Designing a minibinder for a bacterial Clp protease subunit

A phenylalanine sits in a loop between a strand and a helix, offering its aromatic ring to any protein that settles beside it. It belongs to our target, the ATP-dependent Clp protease proteolytic subunit from Fusobacterium necrophorum.

Target sequence: MEKGRDVFLMESITIETSKRIIQELISLDKEEGEITLYLGSPGGNTNEGFAIYDVIKHLKNKVTCIVTSRANSMASIILQAASTRKIHKHAHIYIHETMVAYTNNEKFKKEDLEEQRDNILRWNEWMVNIYSERTNVSKEGLKNWLKKETCLYAEEALKYGFVDEII

Starting minibinder, 74 residues: MEIEDLDDGEEVEVDNEDALDDEEAAEFLEEAREYAREVARESNSRFRIIFRPDPDAPDGGEDYEILIRFRERD

The predicted pose of the binder on its target:
Amino acid sequence: MEKGRDVFLMESITIETSKRIIQELISLDKEEGEITLYLGSPGGNTNEGFAIYDVIKHLKNKVTCIVTSRANSMASIILQAASTRKIHKHAHIYIHETMVAYTNNEKFKKEDLEEQRDNILRWNEWMVNIYSERTNVSKEGLKNWLKKETCLYAEEALKYGFVDEII
Amino acid sequence: MEIEDLDDGEEVEVDNEDALDDEEAAEFLEEAREYAREVARESNSRFRIIFRPDPDAPDGGEDYEILIRFRERD
Repeated sequence: MEKGRDVFLMESITIETSKRIIQELISLDKEEGEITLYLGSPGGNTNEGFAIYDVIKHLKNKVTCIVTSRANSMASIILQAASTRKIHKHAHIYIHETMVAYTNNEKFKKEDLEEQRDNILRWNEWMVNIYSERTNVSKEGLKNWLKKETCLYAEEALKYGFVDEII
Repeated sequence: MEIEDLDDGEEVEVDNEDALDDEEAAEFLEEAREYAREVARESNSRFRIIFRPDPDAPDGGEDYEILIRFRERD
């Protein structure tokens, strides 16, 4: 069976998912040819989302990303790394501010929260910058949309420049 | 059940009020709220806390999670 140049991120973004996706992208990038990334993810770990974004930006080959079902949170950031951004007619993009989670099985200290506060502010700034480079929305508008937790269906995603084409 | 922004820069949303009948859960939320308030004041920022059942908790367990967001003041 001939190995294709399609990569699938169809699950939450975790350390394990990030490793798999990055390994596949790097392996495909050893040969010339466009890579297709199918993206249907609810989002996930912020650091891993940025890691995937950075890897795609460093690839020699162009990446076409196709959003299936949804690209939420960090998945929508990964989308912005692609050379060509496509979305299925019945898919959507959902954006919101980053957050940190603690469970009742964790002890945390004020110092840990200070570090996370700084990370959250930095990550939100990075997200606004990334979106503003590729979309038709101002940084001020993006900050408002992140605060309100905005869902963009395919036509809106196209109109505001989050994608290049509906398919 | 989403809470709108509060005018004092502090937002607390409780998604499952029954979980707060557990003293340990209530103490955890209050500790997180106190830390977030102090951290936000030191940085002149706002915060929001969402308290809810842990979606990854096994089979109706009593685990819960706290989600914290920070935002710069305008």

Every structure here is computed, and every gain, loss or tie is an estimate rather than a measurement.

That phenylalanine is target F108, and binder residues F28, A32 and Y35 gather around it from the binder's second helix. The same helix continues past target K110, L113, E114 and R117. Alongside, the binder's third strand pairs with the target backbone at V100, Y102 and N104. Each design below is made from, and compared with, the parent sequence, meaning the best one so far.

What does Y35W do in the binder's second helix?

Prediction: Binding is about the same in silico. Tryptophan lies against target F108, K109 and K110 just as tyrosine does, while binder A32 loses touch with F108. The larger ring brings no evident advantage, and Y35 stays.

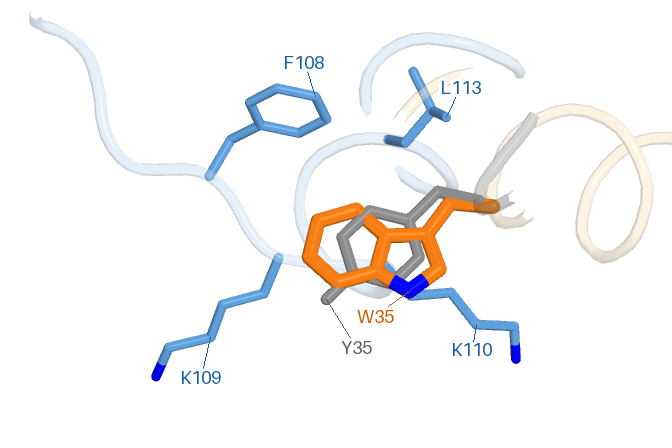
Y35W, with the old side chain in gray, the new one in orange, and target F108, K109, K110 and L113 in blue. Throughout, dashed lines are the polar contacts of just the one model drawn; the text follows the consensus of the predictions, so the two can differ.

What about D5E, in a binder loop?

Prediction: Modelled binding is essentially unchanged. The substitution lengthens the side chain and keeps its negative charge, and neither version has a lasting contact with the target. D5 is retained.

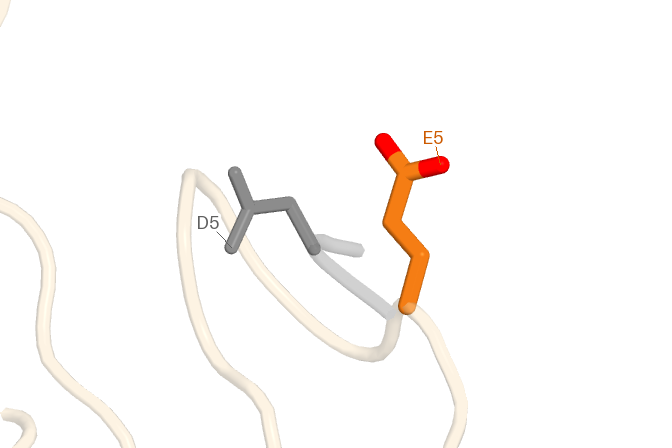
D5E, with the old binder overlaid on the new pose and no target residue near enough to draw.

How does R71K fare in the binder's third strand?

Prediction: This design is less likely to bind, by the model. Arginine forms a salt bridge with target E97 and rests against target K147, despite their shared positive charge. Lysine keeps that charge, yet the model cannot place the variant reliably, so there are no new contacts to explain the drop. R71 stays.

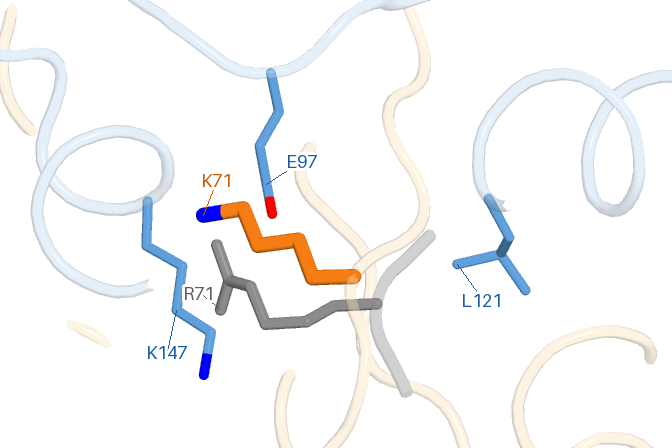
R71K beside target E97, L121 and K147.

What happens with V39I, where the binder's helix meets the target's?

Prediction: The design outperforms the parent sequence in silico. Both side chains nestle among target K110, L113, E114 and R117. Isoleucine's extra carbon may fill the space between the leucine and the hydrocarbon stems of its charged neighbours more snugly. The position loses a backbone hydrogen bond to R117, and farther away, target N104 trades a hydrogen bond with binder D63 for one with the backbone of binder Y64. V39I is carried forward.

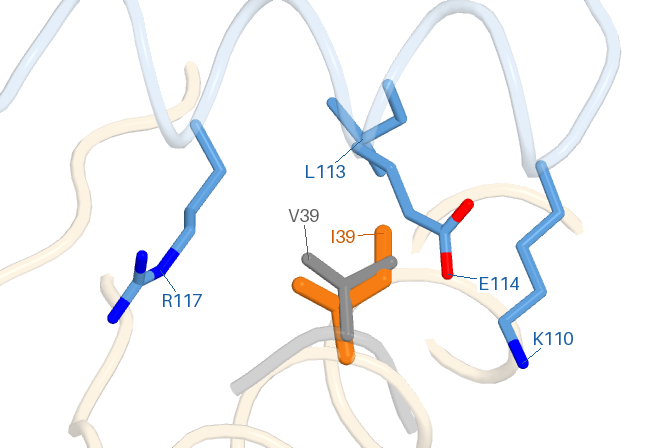
V39I among target K110, L113, E114 and R117.

What does S45D do in the binder's second strand?

Prediction: Binding is predicted to be stronger. Serine only grazes target R117, whereas aspartate forms a salt bridge with it. That charge pairing plausibly outweighs the loss of a hydrogen bond from binder S43 to R117 and of a contact between binder E65 and target T103. S45D joins the parent sequence.

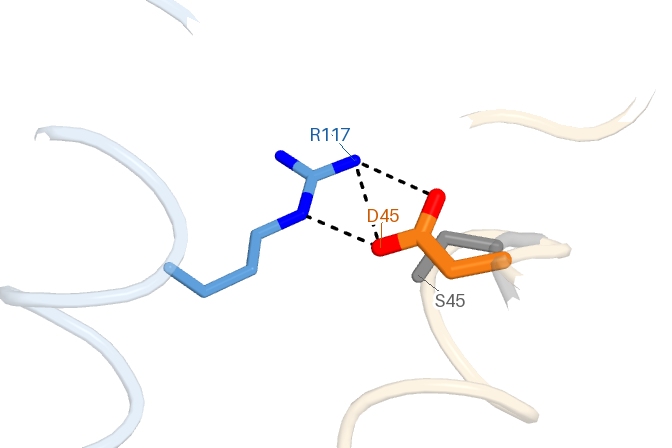
S45D next to target R117.

How do E31M in the binder's helix and Y64H and F70Q in its third strand fare together?

Prediction: The design is far less likely to bind, by the model. In the parent sequence, E31 touches target F108, Y64 pairs with the backbone of target N104, and F70 leans on target L113 and R117. The variant has no dependable placement. Putting polar glutamine where an aromatic ring covers a leucine could be costly, but the three effects cannot be separated. None is kept.

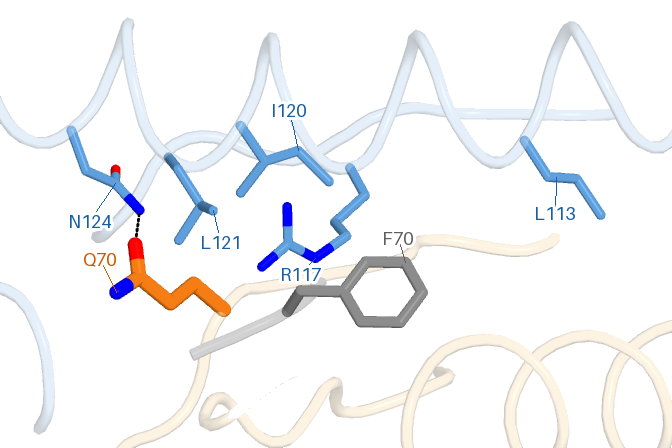
F70Q with target L113, R117, I120, L121 and N124.

What follows from E42R, a charge reversal in the binder's helix?

Prediction: The design underperforms in silico. Glutamate forms a salt bridge with target K110 while sitting near the like charge of target E114. Arginine switches partners and pairs with E114. With one salt bridge exchanged for another, the contacts alone do not explain the decline, and the parent sequence is unchanged.

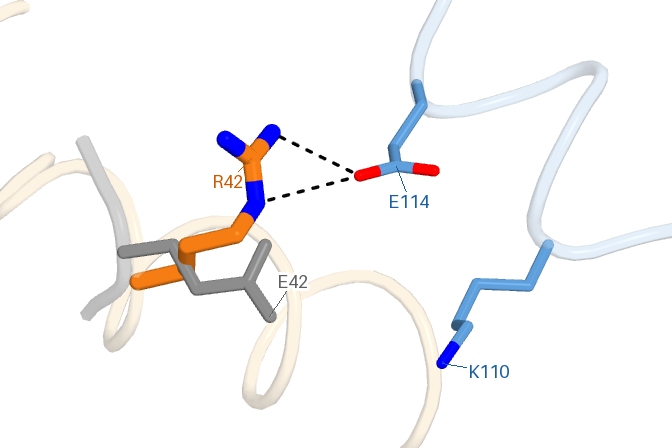
E42R near target K110 and E114.

What about E62H in a binder loop, with F70M and R71K in the third strand?

Prediction: Computed binding is much weaker. The parent's E62 only brushes target N104, but F70 covers target L113 and R117, and R71 engages target E97 and K147. The model finds no convincing arrangement for the variant. R71K has already been unfavorable alone, and losing the rigid ring at 70 may add to that, though the shares are unknown. All three are discarded.

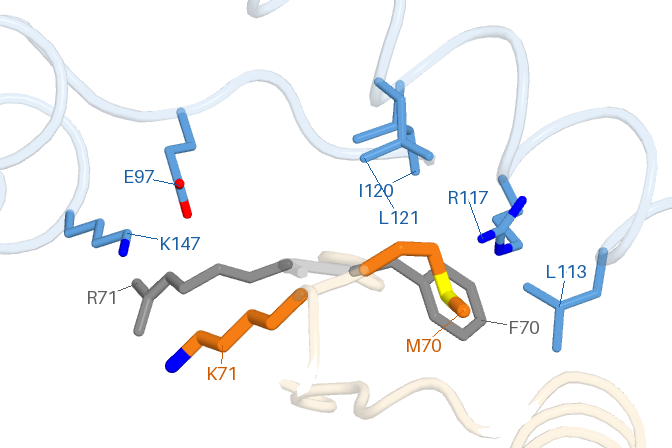
F70M and R71K with target E97, L113, R117, I120, L121 and K147.

What comes of combining S43H in the binder's helix, D63I in its loop and I66V in its third strand?

Prediction: This design is more likely to bind, by the model. Histidine rests on target R117, which serine hardly reaches. Isoleucine at 63 settles against target T103 and N105, where aspartate only skims N104 and N105. Valine at 66 keeps the backbone hydrogen bond to target Y102 and adds close contact with it, while binder E31 lets go of target F108. Better packing across several spots is a reasonable reading, but no single substitution can claim the gain. All three are carried forward.

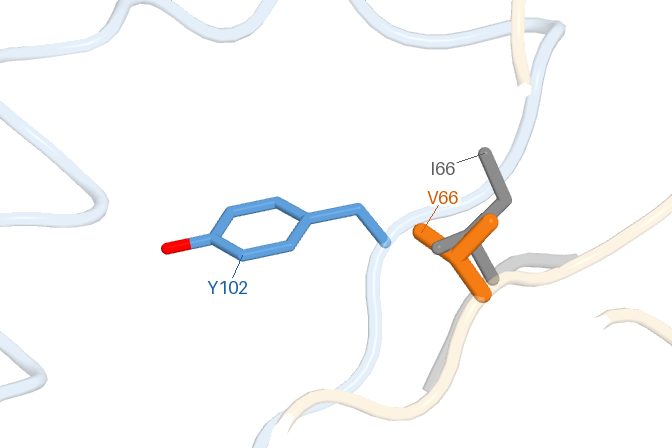
I66V beside target Y102.

What does I63V do in that same loop?

Prediction: Modelled binding holds about level. The shorter valine keeps the contact with target T103 and gives up the one with N105, suggesting that reaching N105 matters little. I63 stays.

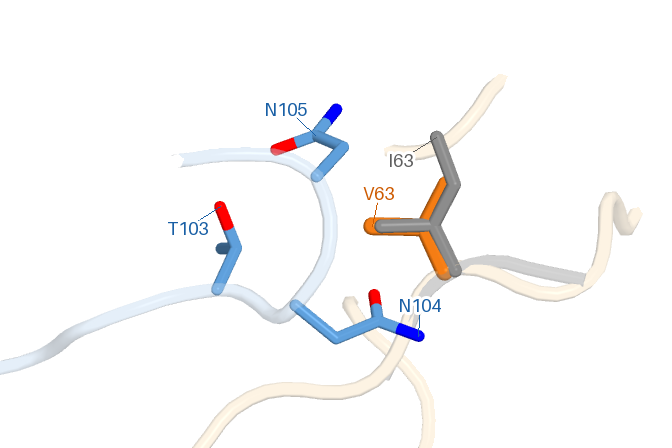
I63V with target T103, N104 and N105.

How does R71Q, which removes a charge from the third strand, compare?

Prediction: The design roughly ties with the parent sequence in silico. Glutamine touches target E97 and replaces the salt bridge with a hydrogen bond. It also no longer holds a positive charge against target K147, so lost attraction and relieved repulsion may offset each other. R71 remains.

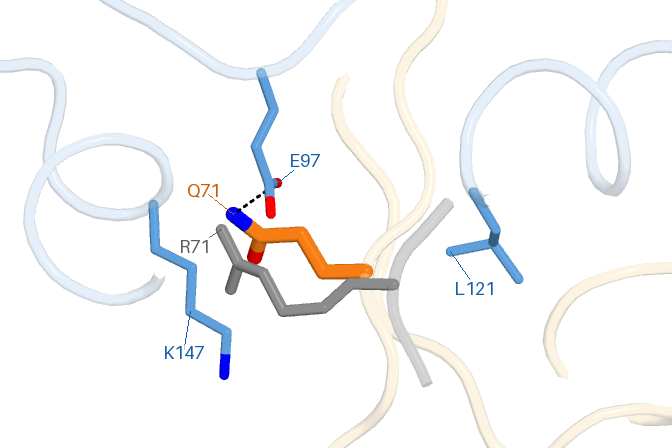
R71Q near target E97, L121 and K147.

What happens when R33V and E42R are made together in the binder's helix?

Prediction: The pair outperforms the parent sequence in silico. Position 33 makes no consistent target contact before or after. R42 gives up glutamate's salt bridge to target K110 and sits near that like charge, but it both pairs with target E114 and lies against it. Binder E31 also regains target F108.

E42R alone was unfavorable in an earlier parent sequence, so context seems to matter. The difference could come from R33V or from substitutions adopted in between, such as neighbouring S43H. Both R33V and E42R are carried forward.

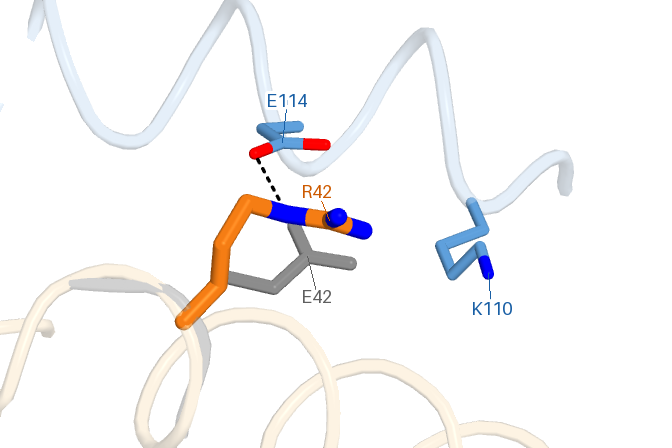
E42R with target K110 and E114.

What about H43Y in the binder's helix, plus Y64T and E72F in its third strand?

Prediction: Binding is expected to be far weaker. In the parent sequence, H43 hydrogen bonds to target E114 and touches R117, Y64 holds target N104 through backbone hydrogen bonds and packing, and E72 forms a salt bridge with R117 while touching target L121. Phenylalanine cannot make that salt bridge, but the variant's placement is too uncertain to show which change matters. The set is dropped.

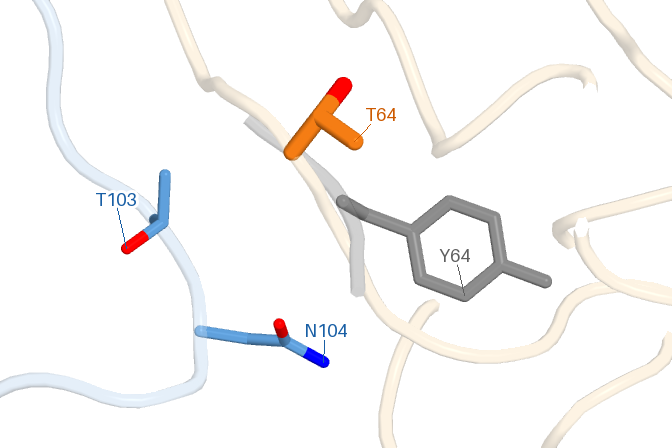
Y64T with target T103 and N104, the variant overlaid on the earlier design's pose.

How do I39H in the binder's helix and I68L in its third strand fare?

Prediction: The design underperforms by a wide margin in silico. Histidine keeps target L113 and R117 but loses isoleucine's contacts with K110 and E114. Leucine at 68 preserves the backbone bond to target V100 and the contact with Y102, but no longer reaches L113, which binder Y35 now touches. Disturbed packing around L113 is a plausible cause, and either substitution could contribute. Neither is kept.

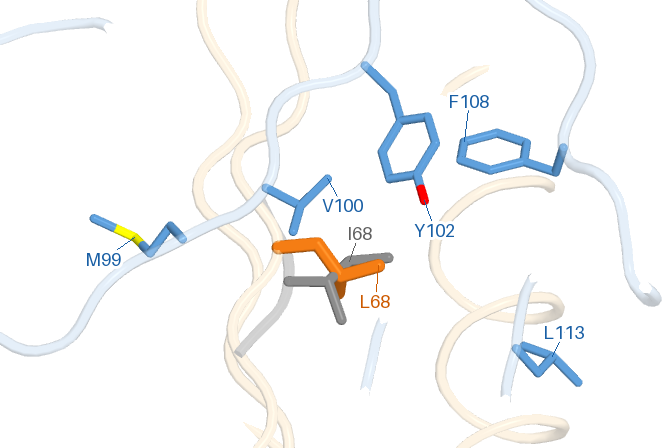
I68L with target M99, V100, Y102, F108 and L113.

What does R71S, a much shorter side chain on the third strand, do?

Prediction: The design is about as likely to bind as its parent, by the model. Serine gives up the salt bridge to target E97 and scarcely reaches E97, L121 or K147. Binder R69 meanwhile shifts its own salt bridge from E97 to target E149. Together with R71Q, this suggests that the charge at 71 is dispensable, and it leaves the lysine result unexplained. R71 is retained.

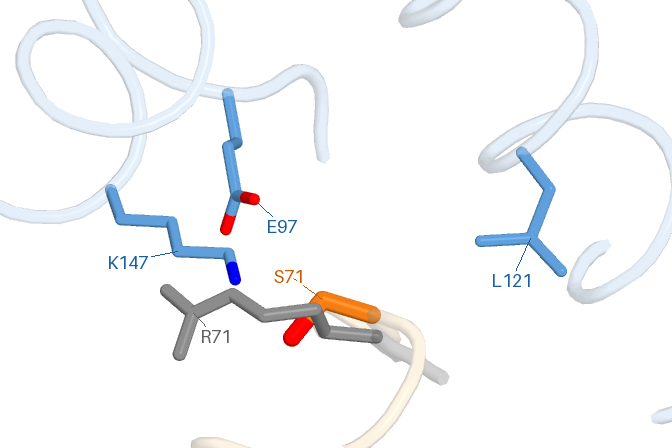
R71S beside target E97, L121 and K147.

What is the effect of E62G, in the loop before the binder's third strand?

Prediction: Computed binding hardly moves. This position hydrogen bonds to target N104 through its backbone, which glycine can still do. Binder I63 loses contact with target T103 at no apparent cost. E62 stays.

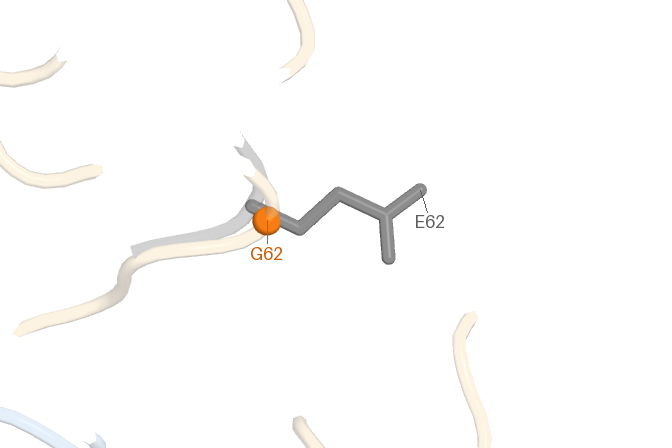
E62G, with no target residue close enough to be drawn.

What does I39H do on its own in the binder's helix?

Prediction: Binding is predicted to be much weaker. Histidine again keeps target L113 and R117 while losing K110 and E114. Binder R42 loses its salt bridge and packing with E114, and new contacts from binder Y35 to target Y102 and L113 evidently do not compensate. I39H is thus enough for a large drop without I68L, probably because a flat, polar ring fits poorly in a spot suited to branched hydrocarbon. I39 stays.

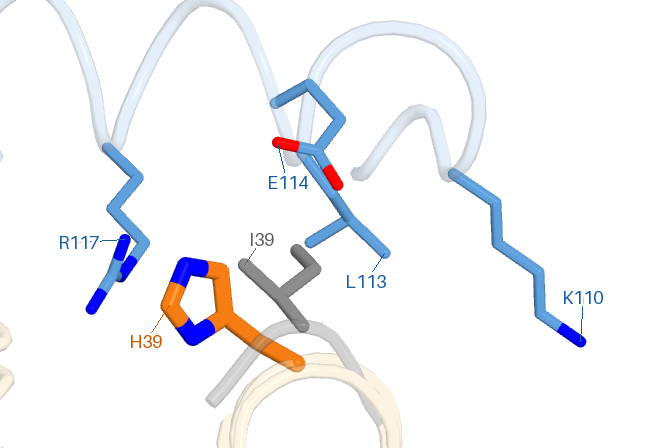
I39H among target K110, L113, E114 and R117.

The best design overall carries R33V, V39I, E42R, S43H, S45D, D63I and I66V. Its predicted binding is far stronger than that of the starting design, and the model is confident in its interface.

Final sequence: MEIEDLDDGEEVEVDNEDALDDEEAAEFLEEAVEYAREIARRHNDRFRIIFRPDPDAPDGGEIYEVLIRFRERD

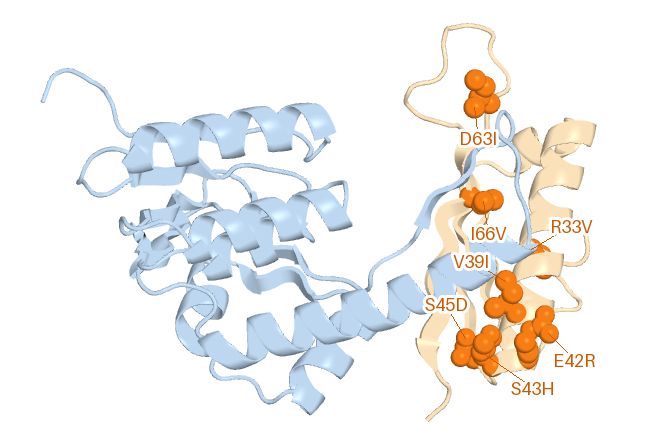
The whole final complex, with the target in pale blue, the binder in pale orange, and side chains that differ from the start as orange spheres.

So what does this target want from a binder? The predictions favor a strand that pairs with the backbone of target V100, Y102 and N104, here through binder positions 68, 66 and 64. Nonpolar side chains accompany that pairing, with binder V66 and I68 against target Y102, and binder I68 and F70 against target L113. On the binder's helix, aromatic F28 and Y35 meet target F108. The clearest preference is for a branched, nonpolar side chain at binder position 39, where isoleucine is favored over valine and histidine is strongly disfavored.

Around this core, the predictions favor an acid at binder position 45 to pair with target R117, which binder H43 and E72 also engage. Arginine at 42 can pair with target E114, but it is favored only in the company of other changes. Positions 5, 62 and 63 allow some latitude, 35 accepts tryptophan, and 71 accepts glutamine or serine, though lysine fares worse. Beyond avoiding histidine at 39, the predictions suggest caution in replacing Y64 or F70: every design that does so is far less likely to bind, by the model, although neither position is tested alone.